The target is a bacterial RES domain-containing protein.

Target sequence: MRCFRLVKARHALDAFGGSGARAFGGRWNLAGTPMVYAAEALSLAALETFVHFSGEERAVAFLSYAIDIPDDAVMDLAPRDLPPDWRAEVVPASTQAVGSRWQASMQSVALRVPSVIVPSEACVLLNPEHPDTRRVTLHYPEPFSFDPRLWK

Starting minibinder: MSEEIKEAVKKARELGLSEELIDSAVEVAELTGAKVISVDEKGFKLEVPLKNGFKMELVLPLKEEKIEAIKKWAKEFAKR

All structures and binding outcomes described here are computed predictions, not measurements.

## Mutant 1: E57Q

E57Q leaves predicted binding essentially unchanged. Glu57, on the binder's third strand, forms backbone hydrogen bonds with target Leu138 and Tyr140, and both packs against and hydrogen-bonds to target His139. Glutamine loses the bond to His139 but keeps the rest, suggesting that neither this bond nor the negative charge matters much. The starting design remains the current lead.

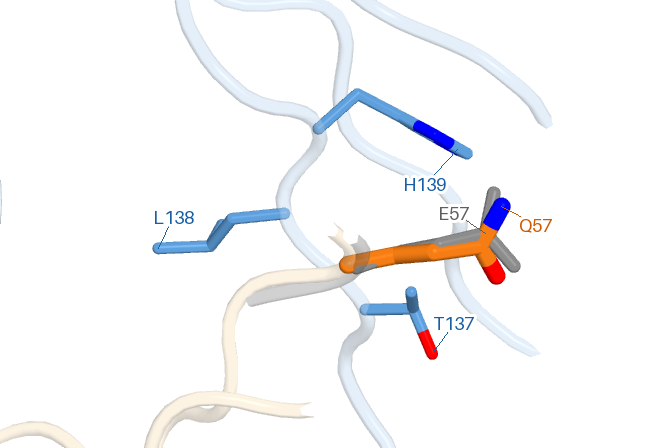
E57Q beside target Thr137, Leu138 and His139, with the old side chain in gray, the new one in orange and target residues in blue. These views use one predicted model apiece and draw its polar contacts as dashes; a bond that most other predictions lack is treated as absent in the text.

## Mutant 2: E76R

With E76R the design is neither a better nor a poorer predicted binder, and the substitution is not kept. Glu76, in the binder's third helix, rests against target Leu13, as does the arginine. Both have aliphatic stems that can touch a leucine, which may explain the indifference to charge reversal.

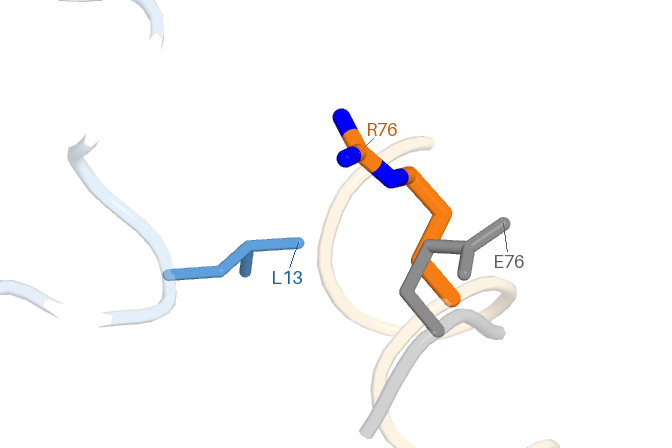
E76R beside target Leu13.

## Mutant 3: F54M/K55I/R80V

F54M/K55I/R80V is about level with the current lead as a predicted binder and is not adopted. Binder Phe54 sits among target Phe16, Pro128, Thr133, Val136 and Leu138. Methionine, also large and nonpolar, reaches all but Pro128. Ile55 gives up the lysine's packing on target Val136 and Thr137 but adds a backbone bond to Val136, while position 80 makes no steady contact either way. Binder Phe77 picks up target Leu13, and the backbone bond from binder Glu57 to target Tyr140 is among the losses. These changes may roughly cancel.

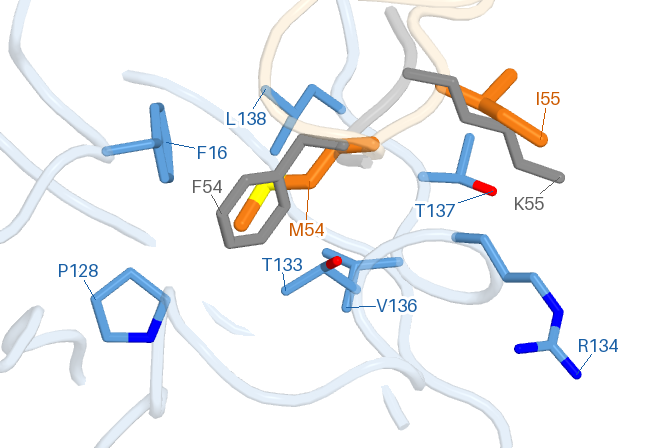
F54M and K55I with target residues including Phe16, Pro128, Val136 and Leu138.

## Mutant 4: F77L/R80Q

F77L/R80Q yields a better predicted binder and becomes the current lead. Neither Phe77, in the binder's third helix, nor the terminal Arg80 had a steady target contact. Leu77 now packs against target Leu13, which binder Trp73 releases, and Gln80 grazes it. On the strand, binder Met56 gains target His139, while Glu57 loses its backbone bond to target Tyr140. A snug meeting of leucines is a plausible benefit, but the substitutions cannot be credited separately.

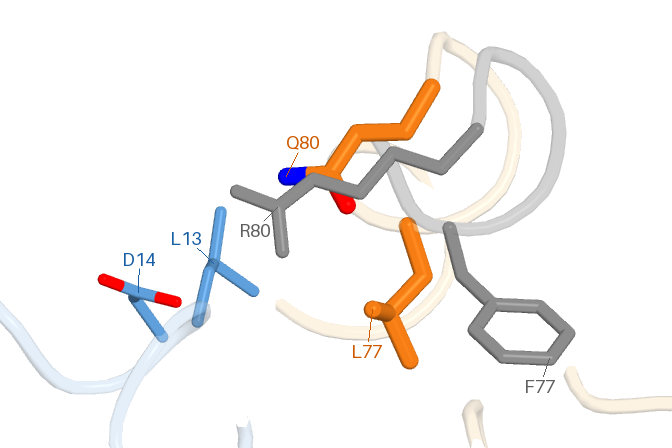
F77L and R80Q near target Leu13 and Asp14.

## Mutant 5: E57Q

Applied to the new lead, E57Q again makes no appreciable difference to predicted binding and is set aside. Binder Gln57 keeps the packing on target His139 and the backbone bond to Leu138, and recovers the one to Tyr140. That bond alone seems insufficient to change the outcome.

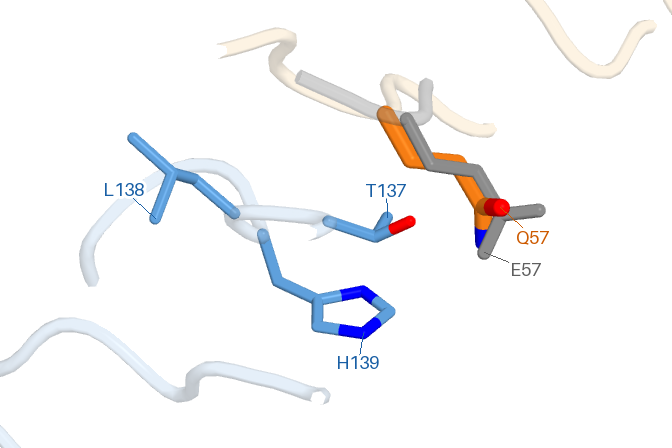
E57Q alongside target Thr137, Leu138 and His139.

## Mutant 6: F54E

F54E produces a far poorer predicted binder, for which no reliable bound arrangement emerges. The binder's phenylalanine ring had occupied the largely nonpolar pocket lined by target Phe16, Pro128, Thr133, Val136 and Leu138. Glutamate would have to shed water to enter, with no positive partner among these residues. This lone substitution points to position 54 as a hydrophobic anchor.

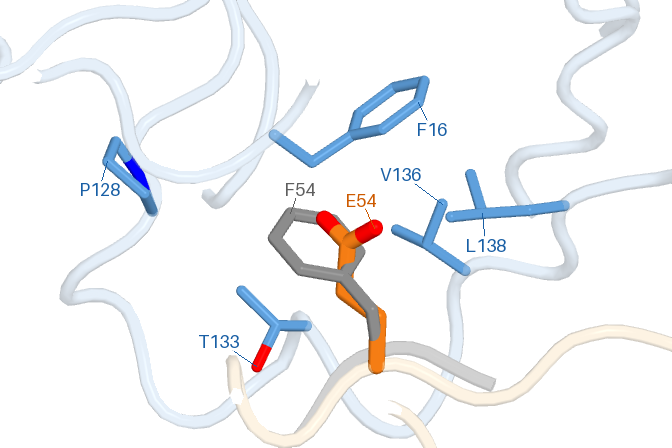
F54E, laid onto the earlier design's pose, among target Phe16, Pro128, Thr133, Val136 and Leu138.

## Mutant 7: I70W

The I70W mutant is a poorer predicted binder and is dropped. Ile70, in the binder's third helix, packs against target Tyr140. Tryptophan does too, and binder Glu57 regains its backbone bond to that tyrosine, so the contacts do not account for the decline. The bulky indole may be awkward to accommodate here.

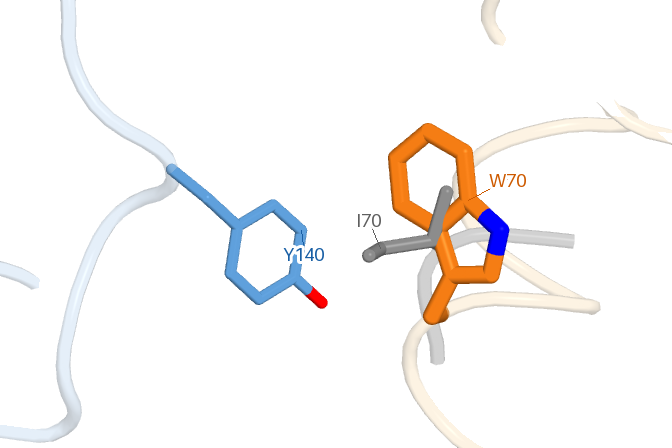
I70W against target Tyr140.

## Mutant 8: A8G

A8G makes the design a better predicted binder and is carried into the current lead. Position 8, in the binder's first helix, has no steady target contact before or after. Elsewhere, binder Leu62 comes to pack on target Tyr140, and Glu57 recovers its backbone bond to it. Removing a methyl group might let the fold settle differently, but any effect is indirect, and glycine usually destabilizes helices.

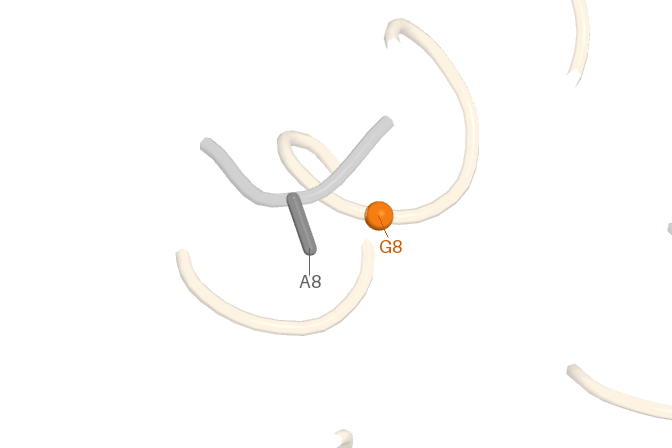
A8G, with no target residue close enough to be drawn.

## Mutant 9: G53H/F54I

Combining G53H/F54I gives a much poorer predicted binder. Binder Gly53 had a backbone hydrogen bond with target Arg134, which histidine replaces with packing. Ile54 still touches target Phe16, Thr133 and Leu138 but misses Pro128 and Val136, and binder Lys55 loses its packing on target Val136 and Thr137. A short, branched side chain may underfill the pocket, although the loss of glycine could matter as much.

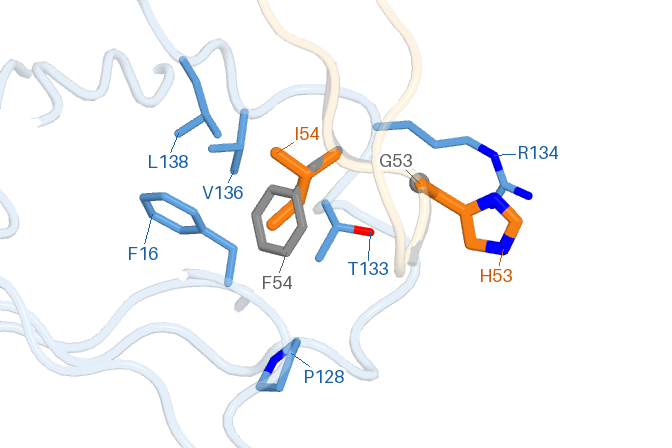
G53H and F54I with target residues including Phe16, Pro128, Arg134 and Val136.

## Mutant 10: G53V/F54V

G53V/F54V is a far poorer predicted binder than the current lead, and its placement on the target is uncertain. Valine restricts the binder's backbone where Gly53 bonded to target Arg134, and offers much less surface than Phe54 to the pocket around target Phe16. Either could be responsible.

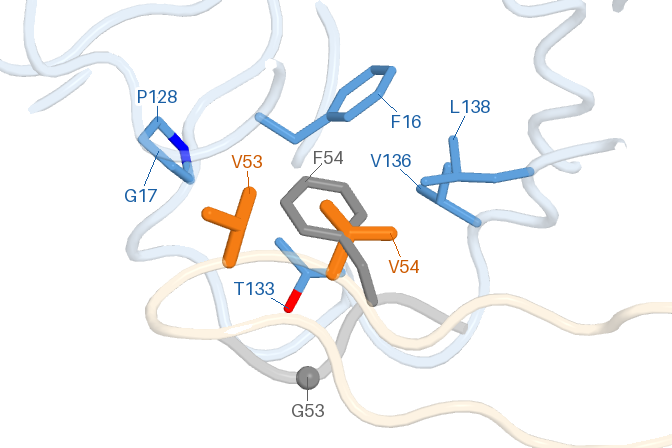
G53V and F54V near target residues including Phe16, Pro128 and Leu138.

## Mutant 11: F54P/M56P

With F54P/M56P, the design becomes a much poorer predicted binder and has no dependable docking position. Besides the Phe54 anchor, the binder loses Met56, which lay across target Tyr65, Leu138, His139, Tyr140 and Pro141. Proline lacks an amide hydrogen and fits strands badly, so the pair probably disrupts both the packing and the strand that presents it.

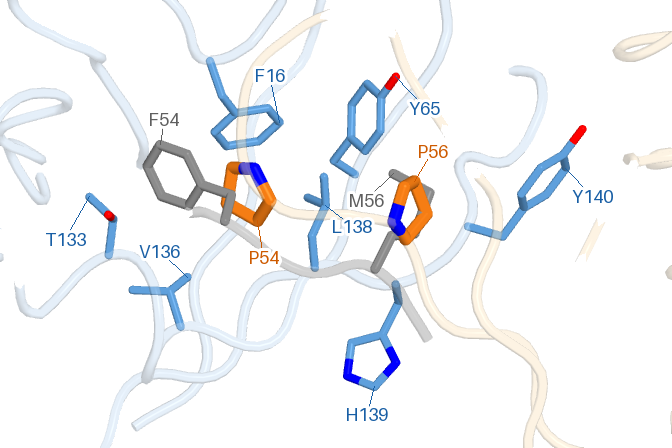
F54P and M56P near target residues including Phe16, Tyr65, Leu138 and Tyr140.

## Mutant 12: E65D

E65D has no clear effect on predicted binding, and the current lead stands. Glu65, in the binder's third helix, only brushes target Tyr140, and the shorter aspartate makes no steady contact. Such a glancing touch appears dispensable.

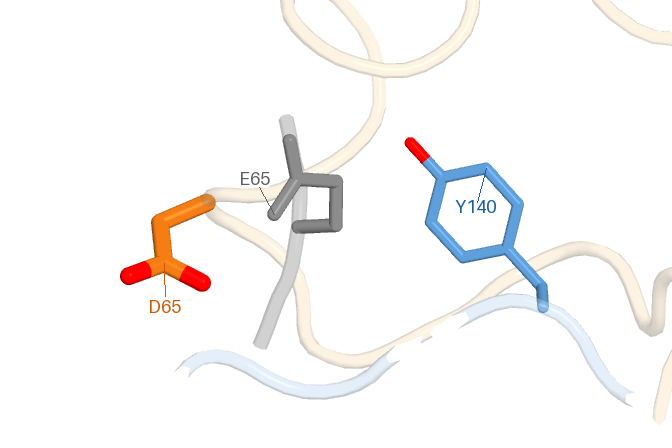
E65D near target Tyr140.

## Mutant 13: K55L/L58R/A69M

The K55L/L58R/A69M mutant is a far poorer predicted binder, with no trustworthy complex. In the current lead, binder Lys55 hydrogen-bonds to the backbone of target Arg134 and packs on Val136 and Thr137. Binder Leu58 packs on target Tyr140, which Ala69 skims. Leucine cannot make the lysine's side-chain bond, and arginine and methionine bring charge and bulk near the tyrosine. Since mutant 3 tolerated isoleucine at 55, those latter changes are suspects, though none is isolated.

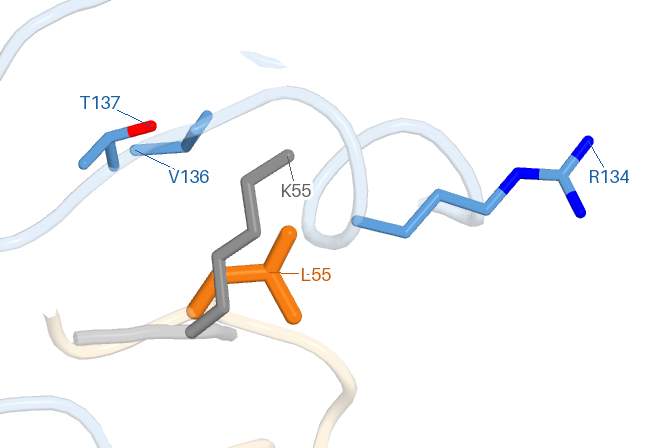
K55L beside target Arg134, Val136 and Thr137.

## Mutant 14: K55Y

K55Y results in a poorer predicted binder and is not retained. Binder Tyr55 packs on target Arg134, Val136 and Thr137 and hydrogen-bonds to Thr137, but lacks the lysine's bond to the Arg134 backbone. Despite some gains elsewhere, binder Glu57 loses its hold on target His139 and Tyr140, and Leu62 also leaves Tyr140. The ring may make its local contacts at the expense of the fit farther along the strand.

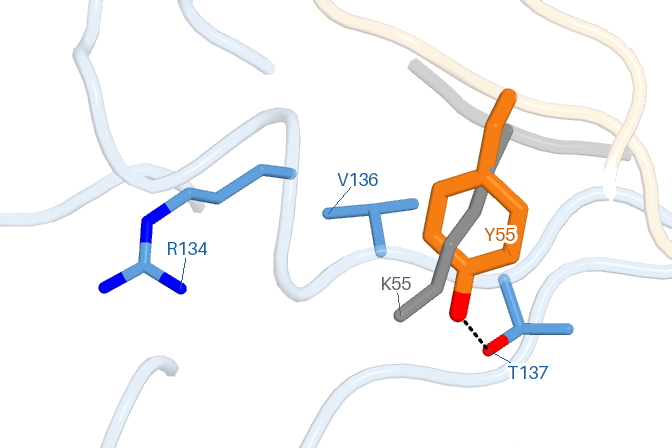
K55Y against target Arg134, Val136 and Thr137.

## Mutant 15: M56P/E57F/L58E

M56P/E57F/L58E leaves a much poorer predicted binder that cannot be placed with confidence. Proline removes the broad packing of binder Met56 and may distort the backbone beside position 57, which pairs with target Leu138 and Tyr140. Phenylalanine adds bulk by target His139, and glutamate puts a charge where binder Leu58 met Tyr140. Their separate effects are unknown.

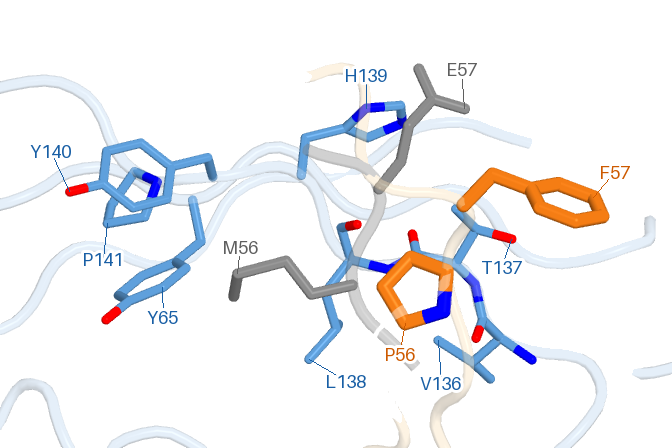
M56P and E57F, laid onto the earlier design's pose, near target Tyr65, Leu138, His139 and Tyr140.

## Mutant 16: F54P/K55G/E57F

A far poorer predicted binder results from F54P/K55G/E57F, again without a settled binding mode. The binder loses its ring in the pocket at target Phe16 and its lysine bond to target Arg134, and gains a bulky group by target His139. Proline followed by glycine also favors a turn, which would probably undermine strand pairing with target Leu138.

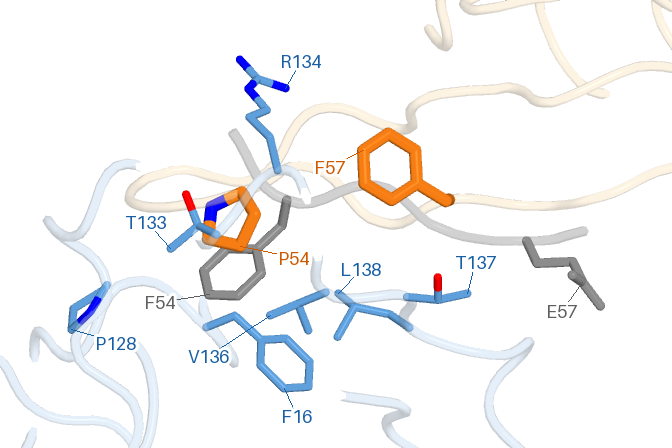
F54P and E57F near target residues including Phe16, Thr137 and Leu138.

## Mutant 17: D40T/E57Q/E64K

D40T/E57Q/E64K is a better predicted binder and takes over as the current lead. Binder Gln57 keeps its backbone bonds to target Leu138 and Tyr140 and packs on Thr137 instead of His139. Binder Lys55 stops packing on target Val136 and Thr137, and Leu62 leaves Tyr140. Positions 40, in a binder loop, and 64, in the third helix, make no steady target contact before or after. Because E57Q alone was neutral in earlier designs, the gain may involve these positions or the overall loss of negative charge. The contacts do not settle it.

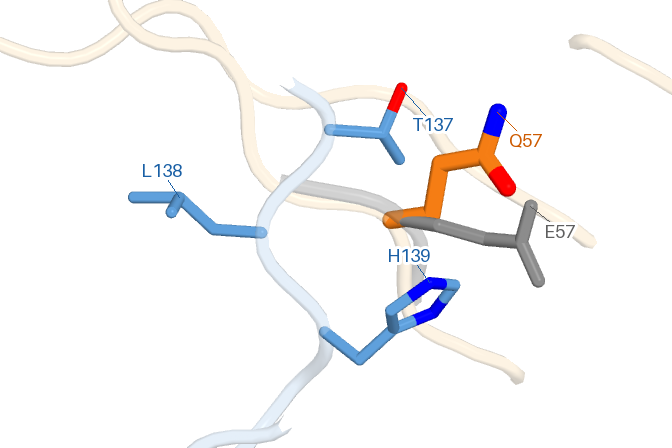
E57Q next to target Thr137, Leu138 and His139.

## Mutant 18: K55A/I70V/E76R

K55A/I70V/E76R gives a poorer predicted binder and is not taken forward. Binder Lys55 had been hydrogen-bonding to the backbone of target Arg134 and Val136, whereas alanine keeps only the main-chain pairing with Leu138. Binder Val70 still packs on target Tyr140, and Arg76 meets target Leu13 more fully than glutamate did. As E76R was neutral earlier, shortening the side chains at 55 and 70 is the likelier cause.

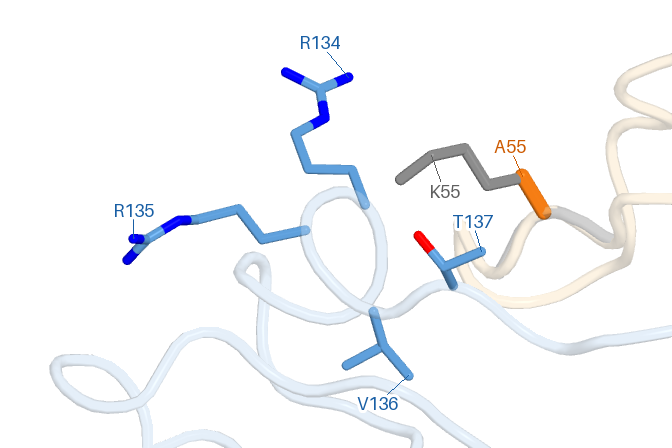
K55A near target Arg134, Arg135, Val136 and Thr137.

## Mutant 19: E76D/L77F

As a predicted binder, E76D/L77F is on a par with the current lead, which is retained. Binder Asp76 grazes target Leu13 as glutamate did, Phe77 packs on it as leucine did, and Trp73 joins them. Either hydrophobic residue seems to serve at 77 in this setting, which cautions against crediting leucine alone in mutant 4.

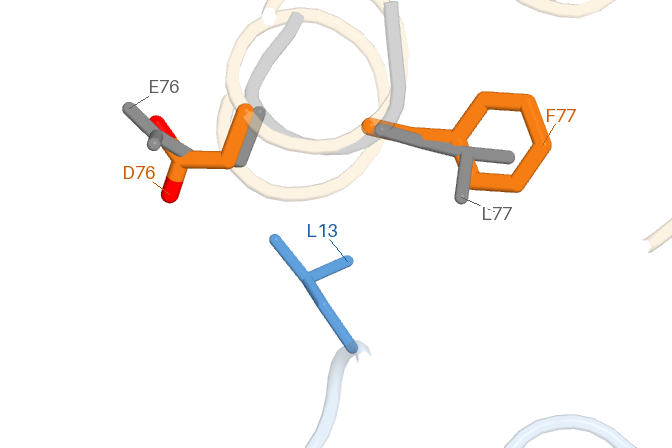
E76D and L77F beside target Leu13.

## The final design

The best design is mutant 17, which carries A8G/D40T/E57Q/E64K/F77L/R80Q. It is a far better predicted binder than the starting design, and its interface is modelled with confidence.

Final sequence: MSEEIKEGVKKARELGLSEELIDSAVEVAELTGAKVISVTEKGFKLEVPLKNGFKMQLVLPLKKEKIEAIKKWAKELAKQ

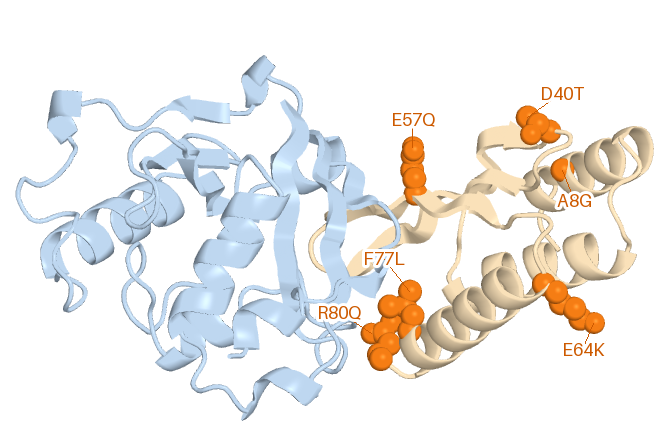
The final complex, with the target in pale blue, the binder in pale orange and side chains that differ from the start as orange spheres.

## What the target wants from a binder

The predictions favor a binder strand that pairs, through the backbone at positions 55 and 57, with target Leu138 and Tyr140. Position 54 needs a large nonpolar side chain for the pocket around target Phe16, with phenylalanine best supported and methionine tolerated in one combination. Binder Met56 covers the adjoining surface from target Tyr65 to Pro141. Lysine suits position 55, where it reaches the target's backbone, and either glutamine or glutamate serves at 57.

Around this strand, the favored design sets binder Leu58, Ile70 and Trp73 against target Tyr140, and leucine at 77, or comparably phenylalanine, against target Leu13. Binder positions 65 and 76 appear permissive, while changes away from the interface can help indirectly.

The predictions disfavor glutamate at binder position 54, tyrosine at 55 and tryptophan at 70. On the evidence of combined substitutions only, they also discourage proline in the pairing strand, replacing Gly53, short side chains at 54 or 55, and charge at 58.